# Antibody variants against an NYN domain-containing protein

The target, an NYN domain-containing protein from Actinomycetes: MHDHTVQDHTVQVLIDADNLDVPRLRLLIATLEAVPSRDVVIAGVPAALEALDWPPQAQVLPASGWQGADLLLARAYRTDDQPLLLATGDGDFAQLARRHPGTVLVVGGTSSRSRTLTGPRITTTDPAADGGAQLRSWLDRQAML

The starting antibody Fv: VH: QVQLQESGPGLVKPSETLSLTCTVSGFSMSKYGLHWVRQAPGKGLEWLGVIYNGGRTYRNTPFTSRLTISVDTSKNQFSLKLSSVTAADTAVYYCARGRNYRGLHWGQGTLVTVSS VL: EIVLTQSPDFQSVTPKEKVTITCRASQSVGLNLHWYQQKPDQSPKLLIKHASTLESGIPSRFSGSGSGTDFTLTINSLEAEDAATYYCQQGLNNRFTFGQGTKLEIK

Co-folded model of the target and the binder:
């Protein structure tokens, strides 16, 4: 019989390191370290990837001229009903967010960009607005489920 | 500053359980993968498994039925248990810490001999 | 499982010469490849991370290159203290593997 770890809920996390500023990425990283997720994928240019200490289990994918971060993340995306956390460009994954079967959290920068993506399963947050409190609360709820 | 130190019995009888502890200092265990790796005498490095914050564990396929990794945060320790050992499990055992994308930093290693 | 195959298994080398060690992955690991040096009776020491980034405190004669499946560790002017066994390592999908090792000895 399988042990408890086989039944863990897994938040799928897709991060474009080129699309959020470092302060917001640090808040996201700290939260993911406190509420770990199994499936963390980060893509971006090598300089952006090397600038930060990503969560220890994360898959880190360097973007190149012909393989942009969005392509790498799209390839890594898993269609299932697990919760999805997107820290990507405003329009890069809008269709994916709307079609994803599970709940979606969109982590954005300042503003109007995080507010333009809506849907019945979609929540948006700017971690700089509340020190990551909404981000942490959302992750905690998914870990309990 | 960053330190990892293995401890445990150097001799284990066949069919028994090998039990090792890694004591750490100078870093937060919750921020790193905590690994066990071994090296049989004269052989290469063999990854055994890793544990992450929250208890999620990945084990090398040959060891999935015999290997347990656990963490005791109050003691700054993580541990290895390998059940049903044979002479083939004789090796230097290393603990290590790392992030998937940044490589490993290693303890000093401890020799465990499996012999009757 | 991603298999890492190093070449050569063994090399006897002359001081001050350039040494090249290769590591080939059975499938792409991107830049998720690291190099370690292990001297006799010592634990492995991280030399190169992310294929090409030199770890702090490592002499500049060491360098790494490559991406995807083909990687190279280079020692540009070998010193006697570089006699050791060298390992490459990847950790894609949280499944870690090492190459079989390359032993360097001084002639």
């Amino acid at each position: 019989m399988h042990d408890h770890t086989v039944q863990d809920h897994t938040v799928q996390v897709l991060i474009d390191a080129d699309n959020l500023d470092v302060p917001r990425l640090r808040l996201l990283i700290a939260t993911l370290e406190a509420v770990p997720s199994r499936d963390v994928v980060i893509a971006g240019v090598p300089a952006a990837l090397e600038a930060l200490d990503w969560p220890p289990q994360a898959q880190v994918l360097p973007a190149s001229g012909w393989q942009g971060a969005d392509l790498l993340l799209a390839r890594a995306y898993r269609t299932d009903d697990q919760p999805l956390l997107l820290a990507t460009g405003d329009g890069d994954f809008a269709q994916l967010a709307r079609r994803h079967p599970g709940t979606v959290l969109v982590v954005g920068g300042t503003s109007s960009r995080s507010r333009t993506l809506t849907g019945p399963r979609i929540t948006t947050t700017d971690p700089a607005a509340d020190g990551g409190a909404q981000l942490r609360s959302w992750l905690d709820r998914q870990a309990m489920l | 500053q960053v330190q990892l130190q293995e401890s445990g019995p150097g001799l284990v009888k066949p069919s028994e359980t090998l039990s090792l502890t890694c004591t750490v200092s100078g870093f937060s265990m919750s921020k790193y993968g905590l690994h066990w790796v071994r090296q049989a005498p004269g052989k290469g490095l063999e990854w055994l498994g890793v544990i992450y914050n929250g208890g999620r564990t990945y084990r090398n396929t040959p060891f999935t039925s015999r290997l347990t990794i656990s963490v005791d945060t109050s003691k700054n320790q993580f541990s290895l248990k390998l059940s049903s050992v044979t002479a083939a499990d004789t090796a230097v055992y290393y603990c290590a810490r790392g992030r998937n994308y940044r490589g490993l930093h290693w303890g000093q290693g401890t020799l465990v001999t499996v012999s009757s | 499982e991603i298999v890492l195959t190093q070449s050569p298994d063994f090399q006897s080398v002359t001081p001050k010469e350039k040494v090249t060690i290769t590591c080939r992955a059975s499938q792409s690991v991107g830049l998720n490849l690291h190099w370690y040096q292990q001297k006799p009776d010592q634990s492995p020491k991280l030399l190169i991370k992310h294929a090409s980034t030199l770890e702090s405190g490592i002499p500049s004669r060491f360098s790494g290159s490559g991406s995807g499946t083909d990687f190279t560790l280079t020692i540009n002017s070998l010193e006697a203290e570089d006699a050791a066994t060298y390992y490459c390592q990847q950790g894609l999908n949280n499944r870690f593997t090492f190459g079989q090792g390359t032993k360097l000895e001084i002639k």

The site centered on target residues 52 to 62, a proline-rich loop running into a strand, with E33 and R38 nearby. Initially, heavy R99, N100, Y101 and R102 in CDR-H3 engaged the loop, CDR-H2 reached target E33 and R38, and the light chain met target Q57 and P62.

Antibody residues are labeled heavy or light, and numbering is sequential along each chain. All structures and binding outcomes were computed predictions, and none was measured.

1. Following heavy N53->I, R56->F and Y101->I with light L92->D, predicted binding was enhanced. Heavy R56 had paired with target D8 but sat near the like-charged target R38. Heavy F56 instead lay against target V6, P36 to R38 and Q57, plausibly relieving repulsion. Light D92 hydrogen-bonded to target Q59, while heavy I53 and I101 gave up bonds to the target backbone. The pose shifted, and heavy R99 and N100 gained backbone bonds. No single change could be credited, and all four entered the baseline.

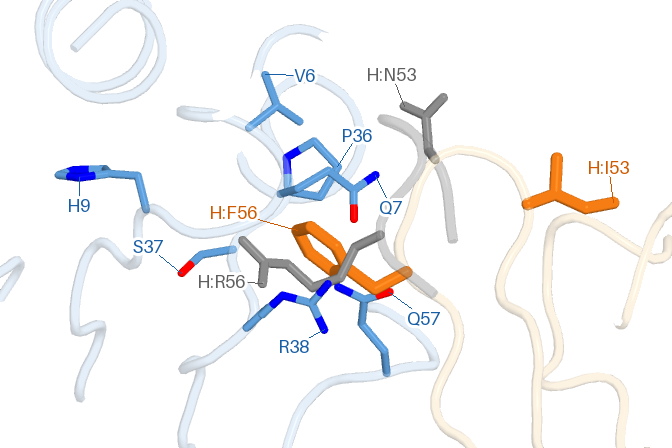
Heavy R56->F and N53->I near target P36, R38 and Q57, with old side chains gray, new ones orange and target residues blue. Dashes in these pictures mark polar contacts in a single prediction; the discussion ignores those that don't recur across predictions.

2. What was modeled here was heavy N100->S, I101->F and R102->K with light N94->D, and it appeared to impair binding severely. No reliable pose emerged. Heavy R102 had formed a salt bridge with target D53 and bonded to the backbone of target E50 and L52, a network that lysine may struggle to reproduce.

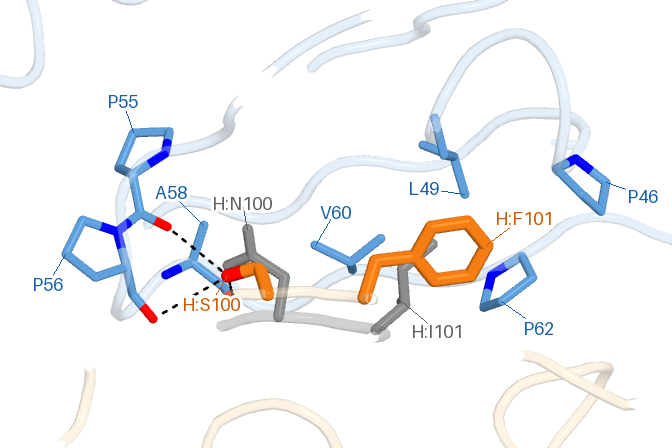
Heavy I101->F and N100->S beside target L49, P56 and V60.

3. The verdict on heavy F56->Y and N100->H with light D92->L was reduced predicted binding. Heavy Y56 hydrogen-bonded to target R38 but lacked the phenylalanine's broad packing. Heavy H100 kept bonds to the backbone of target P55 and P56 but lost that to A58, and light L92 could not bond to target Q59. New salt bridges elsewhere apparently did not compensate.

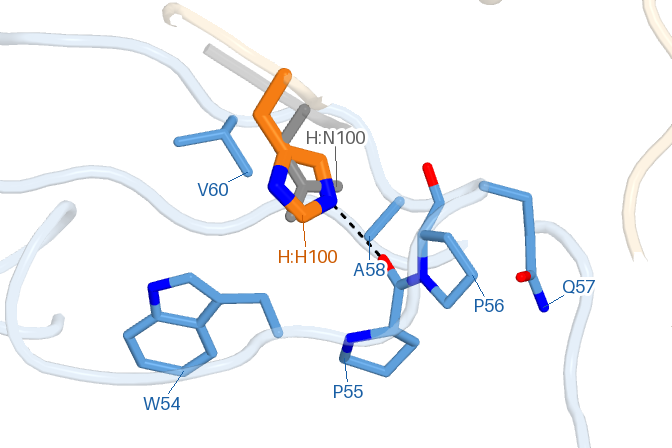
Heavy N100->H among target W54, P55, P56 and A58.

4. Following heavy Y52->N and I101->M with light L31->M and D92->E, predicted binding fell sharply. Heavy Y52 had rested on target P56 and Q57, and heavy I101 and light L31 on target P62. Losing an aromatic ring against proline may have mattered, but the complex was too uncertain to show new contacts.

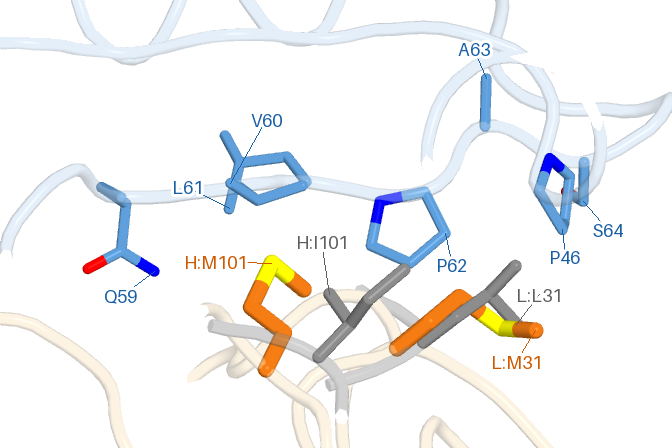
Heavy I101->M and light L31->M, overlaid on the baseline pose near target V60 and P62.

5. Heavy F56->K, N100->Y and I101->L were modeled together and appeared to weaken binding greatly. The antibody could not be placed with confidence. Lysine would restore positive charge near target R38, and tyrosine might crowd the loop backbone that heavy N100 had bonded.

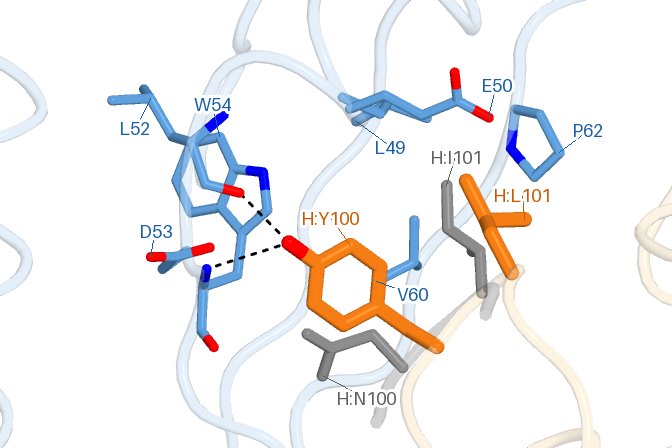
Heavy N100->Y and I101->L near target L49, W54 and V60.

6. The verdict on heavy Y52->Q, F56->Y and T57->D with light N32->Y was much poorer predicted binding, without a dependable pose. Heavy T57 had made no lasting contact. Likelier costs were the ring of heavy Y52 and the hydrogen bond from light N32 to the backbone of target V60.

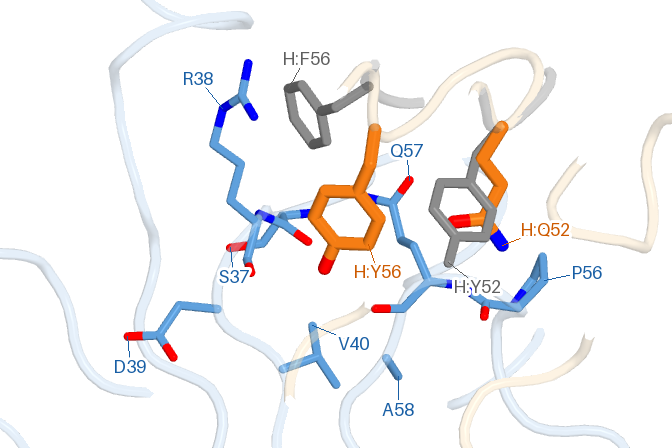
Heavy F56->Y and Y52->Q, overlaid on the baseline pose near target R38, P56 and Q57.

7. Following heavy Y58->W and I101->F with light D92->N, computed binding was greatly reduced. Heavy Y58 had only grazed the target, whereas heavy I101 had fitted against target L49, V60 and P62. Added bulk may have disturbed that fit, though no trustworthy structure was available to check.

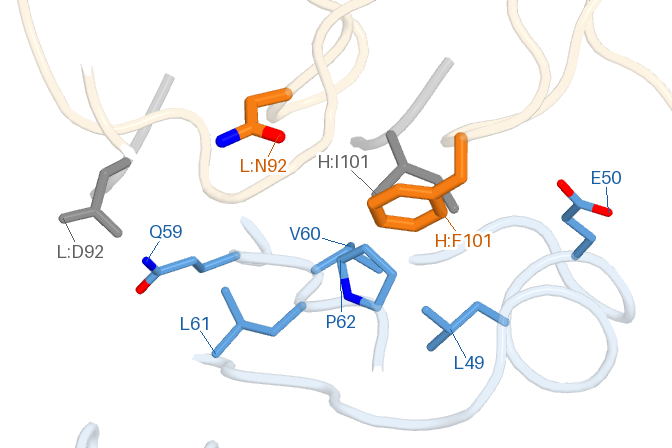
Heavy I101->F and light D92->N beside target L49, Q59 and V60.

8. The model in this step carried heavy N100->S with light L31->P and D92->F, and binding appeared far weaker, with the pose unresolved. Light L31 had lain against target P62 and S64, and the other two residues had supplied hydrogen bonds. Proline may have distorted CDR-L1, but its effect was not isolated.

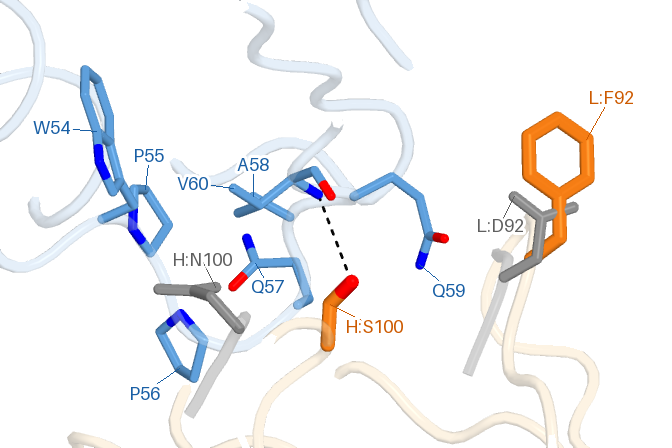
Heavy N100->S and light D92->F near target P56, A58 and Q59.

9. The verdict on heavy Y52->E, R99->K and R102->S was a large predicted loss of binding. Both arginines had contacted target D53 and neighboring backbone. No clear pose formed, but removing a positive charge and adding a negative one probably suited this acidic stretch poorly.

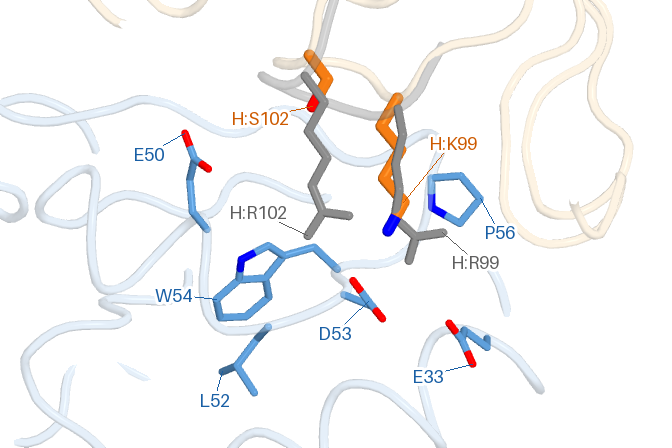
Heavy R99->K and R102->S, overlaid on the baseline pose near target E50, D53 and W54.

10. Following heavy F56->Y with light K49->Y and D92->T, predicted binding dropped steeply and the placement became uncertain. Light K49, a framework residue, had merely brushed target E50. The packing of heavy F56 and the bond from light D92 to target Q59 were at risk, but the contacts did not explain so large a loss.

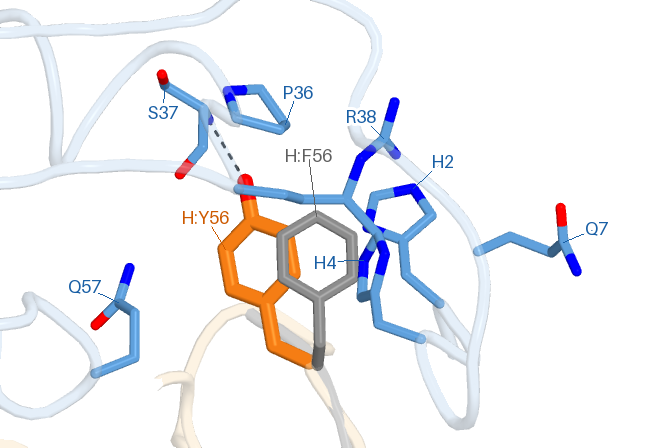
Heavy F56->Y among target H4, P36, R38 and Q57.

11. What was modeled next was heavy I53->N, R99->W and I101->Y, and it appeared to enhance binding. Heavy N53 and Y101, both starting residues, regained bonds to the backbone of target E33 and W54, respectively, which isoleucine side chains cannot make. Heavy W99 traded the arginine's backbone bonds for packing against target P56, a natural partner for an aromatic ring. The pose shifted, costing heavy F56 and N100 some hydrogen bonding. The three changes joined the baseline together.

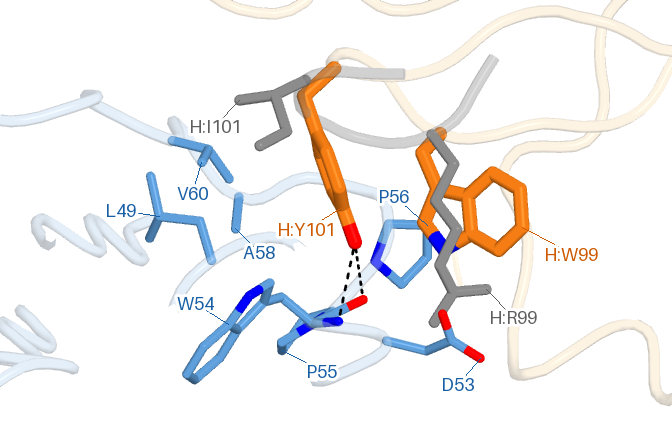
Heavy I101->Y and R99->W beside target W54, P56 and V60.

12. The verdict on heavy Y32->L and Y101->M with light N94->S was greatly reduced predicted binding, with no credible pose. Heavy Y32 had scarcely reached target P56. More plausibly, methionine could not replace the ring and hydroxyl of heavy Y101 at target W54, and serine may have missed the bond light N94 had made to target Q57.

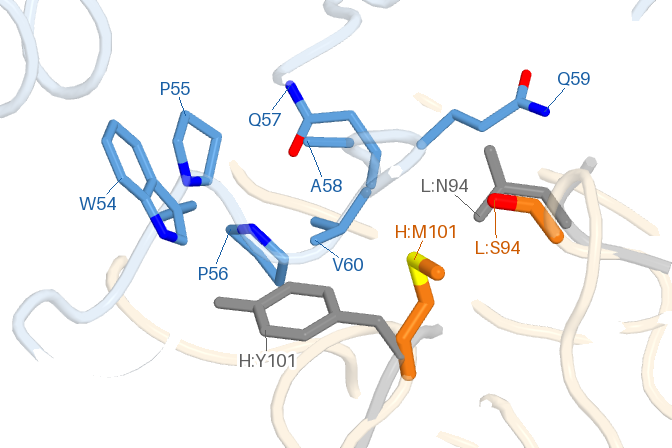
Heavy Y101->M and light N94->S, overlaid on the baseline pose near target W54, Q57 and V60.

13. Following heavy N100->S with light H50->N and D92->F, predicted binding improved. Light D92 had by now only skimmed target Q59, whereas light F92 made hydrophobic contact with target L61. Heavy S100 still bonded to the backbone of target P56 and A58, and light N50 lost a marginal touch on target E50. All three were carried forward. Two had also featured in step 8, suggesting that light P31 or the different baseline accounted for that loss.

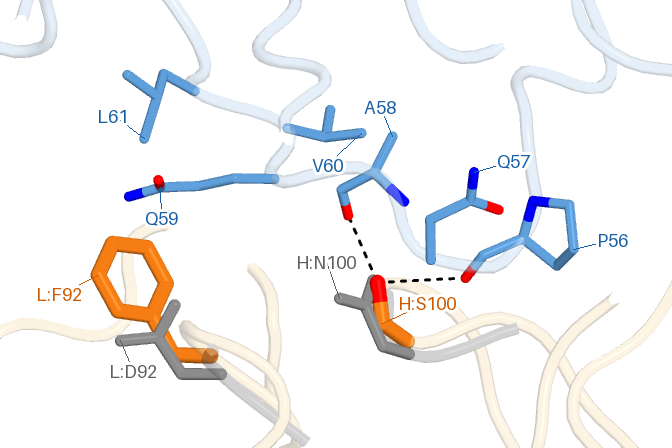
Heavy N100->S and light D92->F near target P56, A58 and L61.

14. Heavy Y52->V, N53->D, Y58->F and S100->I were modeled and appeared to impair binding heavily, leaving no reliable complex. Heavy D53 would bring negative charge toward target E33, heavy F58 lacked a hydroxyl for the existing bond to target R38, and heavy I100 could not mimic serine's side-chain bonds. Any of these might have contributed.

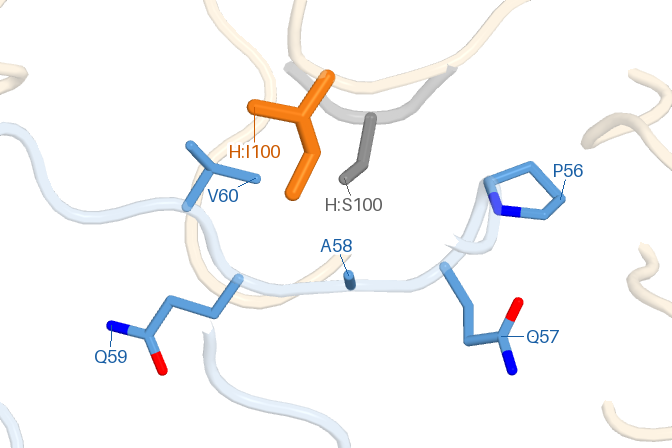
Heavy S100->I, overlaid on the baseline pose near target P56, Q57 and A58.

The best design came from step 13, with a confidently modeled interface and far better predicted binding than the start. Its net changes were heavy R56->F, R99->W and N100->S, and light H50->N and L92->F.

Its sequence: VH: QVQLQESGPGLVKPSETLSLTCTVSGFSMSKYGLHWVRQAPGKGLEWLGVIYNGGFTYRNTPFTSRLTISVDTSKNQFSLKLSSVTAADTAVYYCARGWSYRGLHWGQGTLVTVSS VL: EIVLTQSPDFQSVTPKEKVTITCRASQSVGLNLHWYQQKPDQSPKLLIKNASTLESGIPSRFSGSGSGTDFTLTINSLEAEDAATYYCQQGFNNRFTFGQGTKLEIK

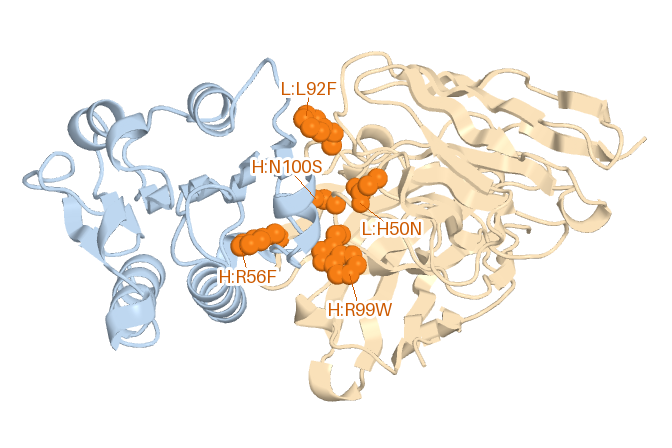
The final complex, with the target pale blue, the antibody pale orange and side chains that differ from the start as orange spheres.

Overall, the predictions favored aromatic packing combined with hydrogen bonds to the target backbone, although every change was judged in a group. The preferred rings were heavy Y52 and W99 at target P56, heavy Y101 at target W54 and V60, heavy F56 at target P36 to R38, and light F92 at target L61. The favored polar residues were a small hydrogen-bonding side chain at heavy 100, arginine at heavy 102 for target D53, and asparagines at heavy 53 and light 94. The predictions argued against positive charge or tyrosine at heavy 56, bulk at heavy 100, and removing the ring at heavy 52 or the leucine at light 31.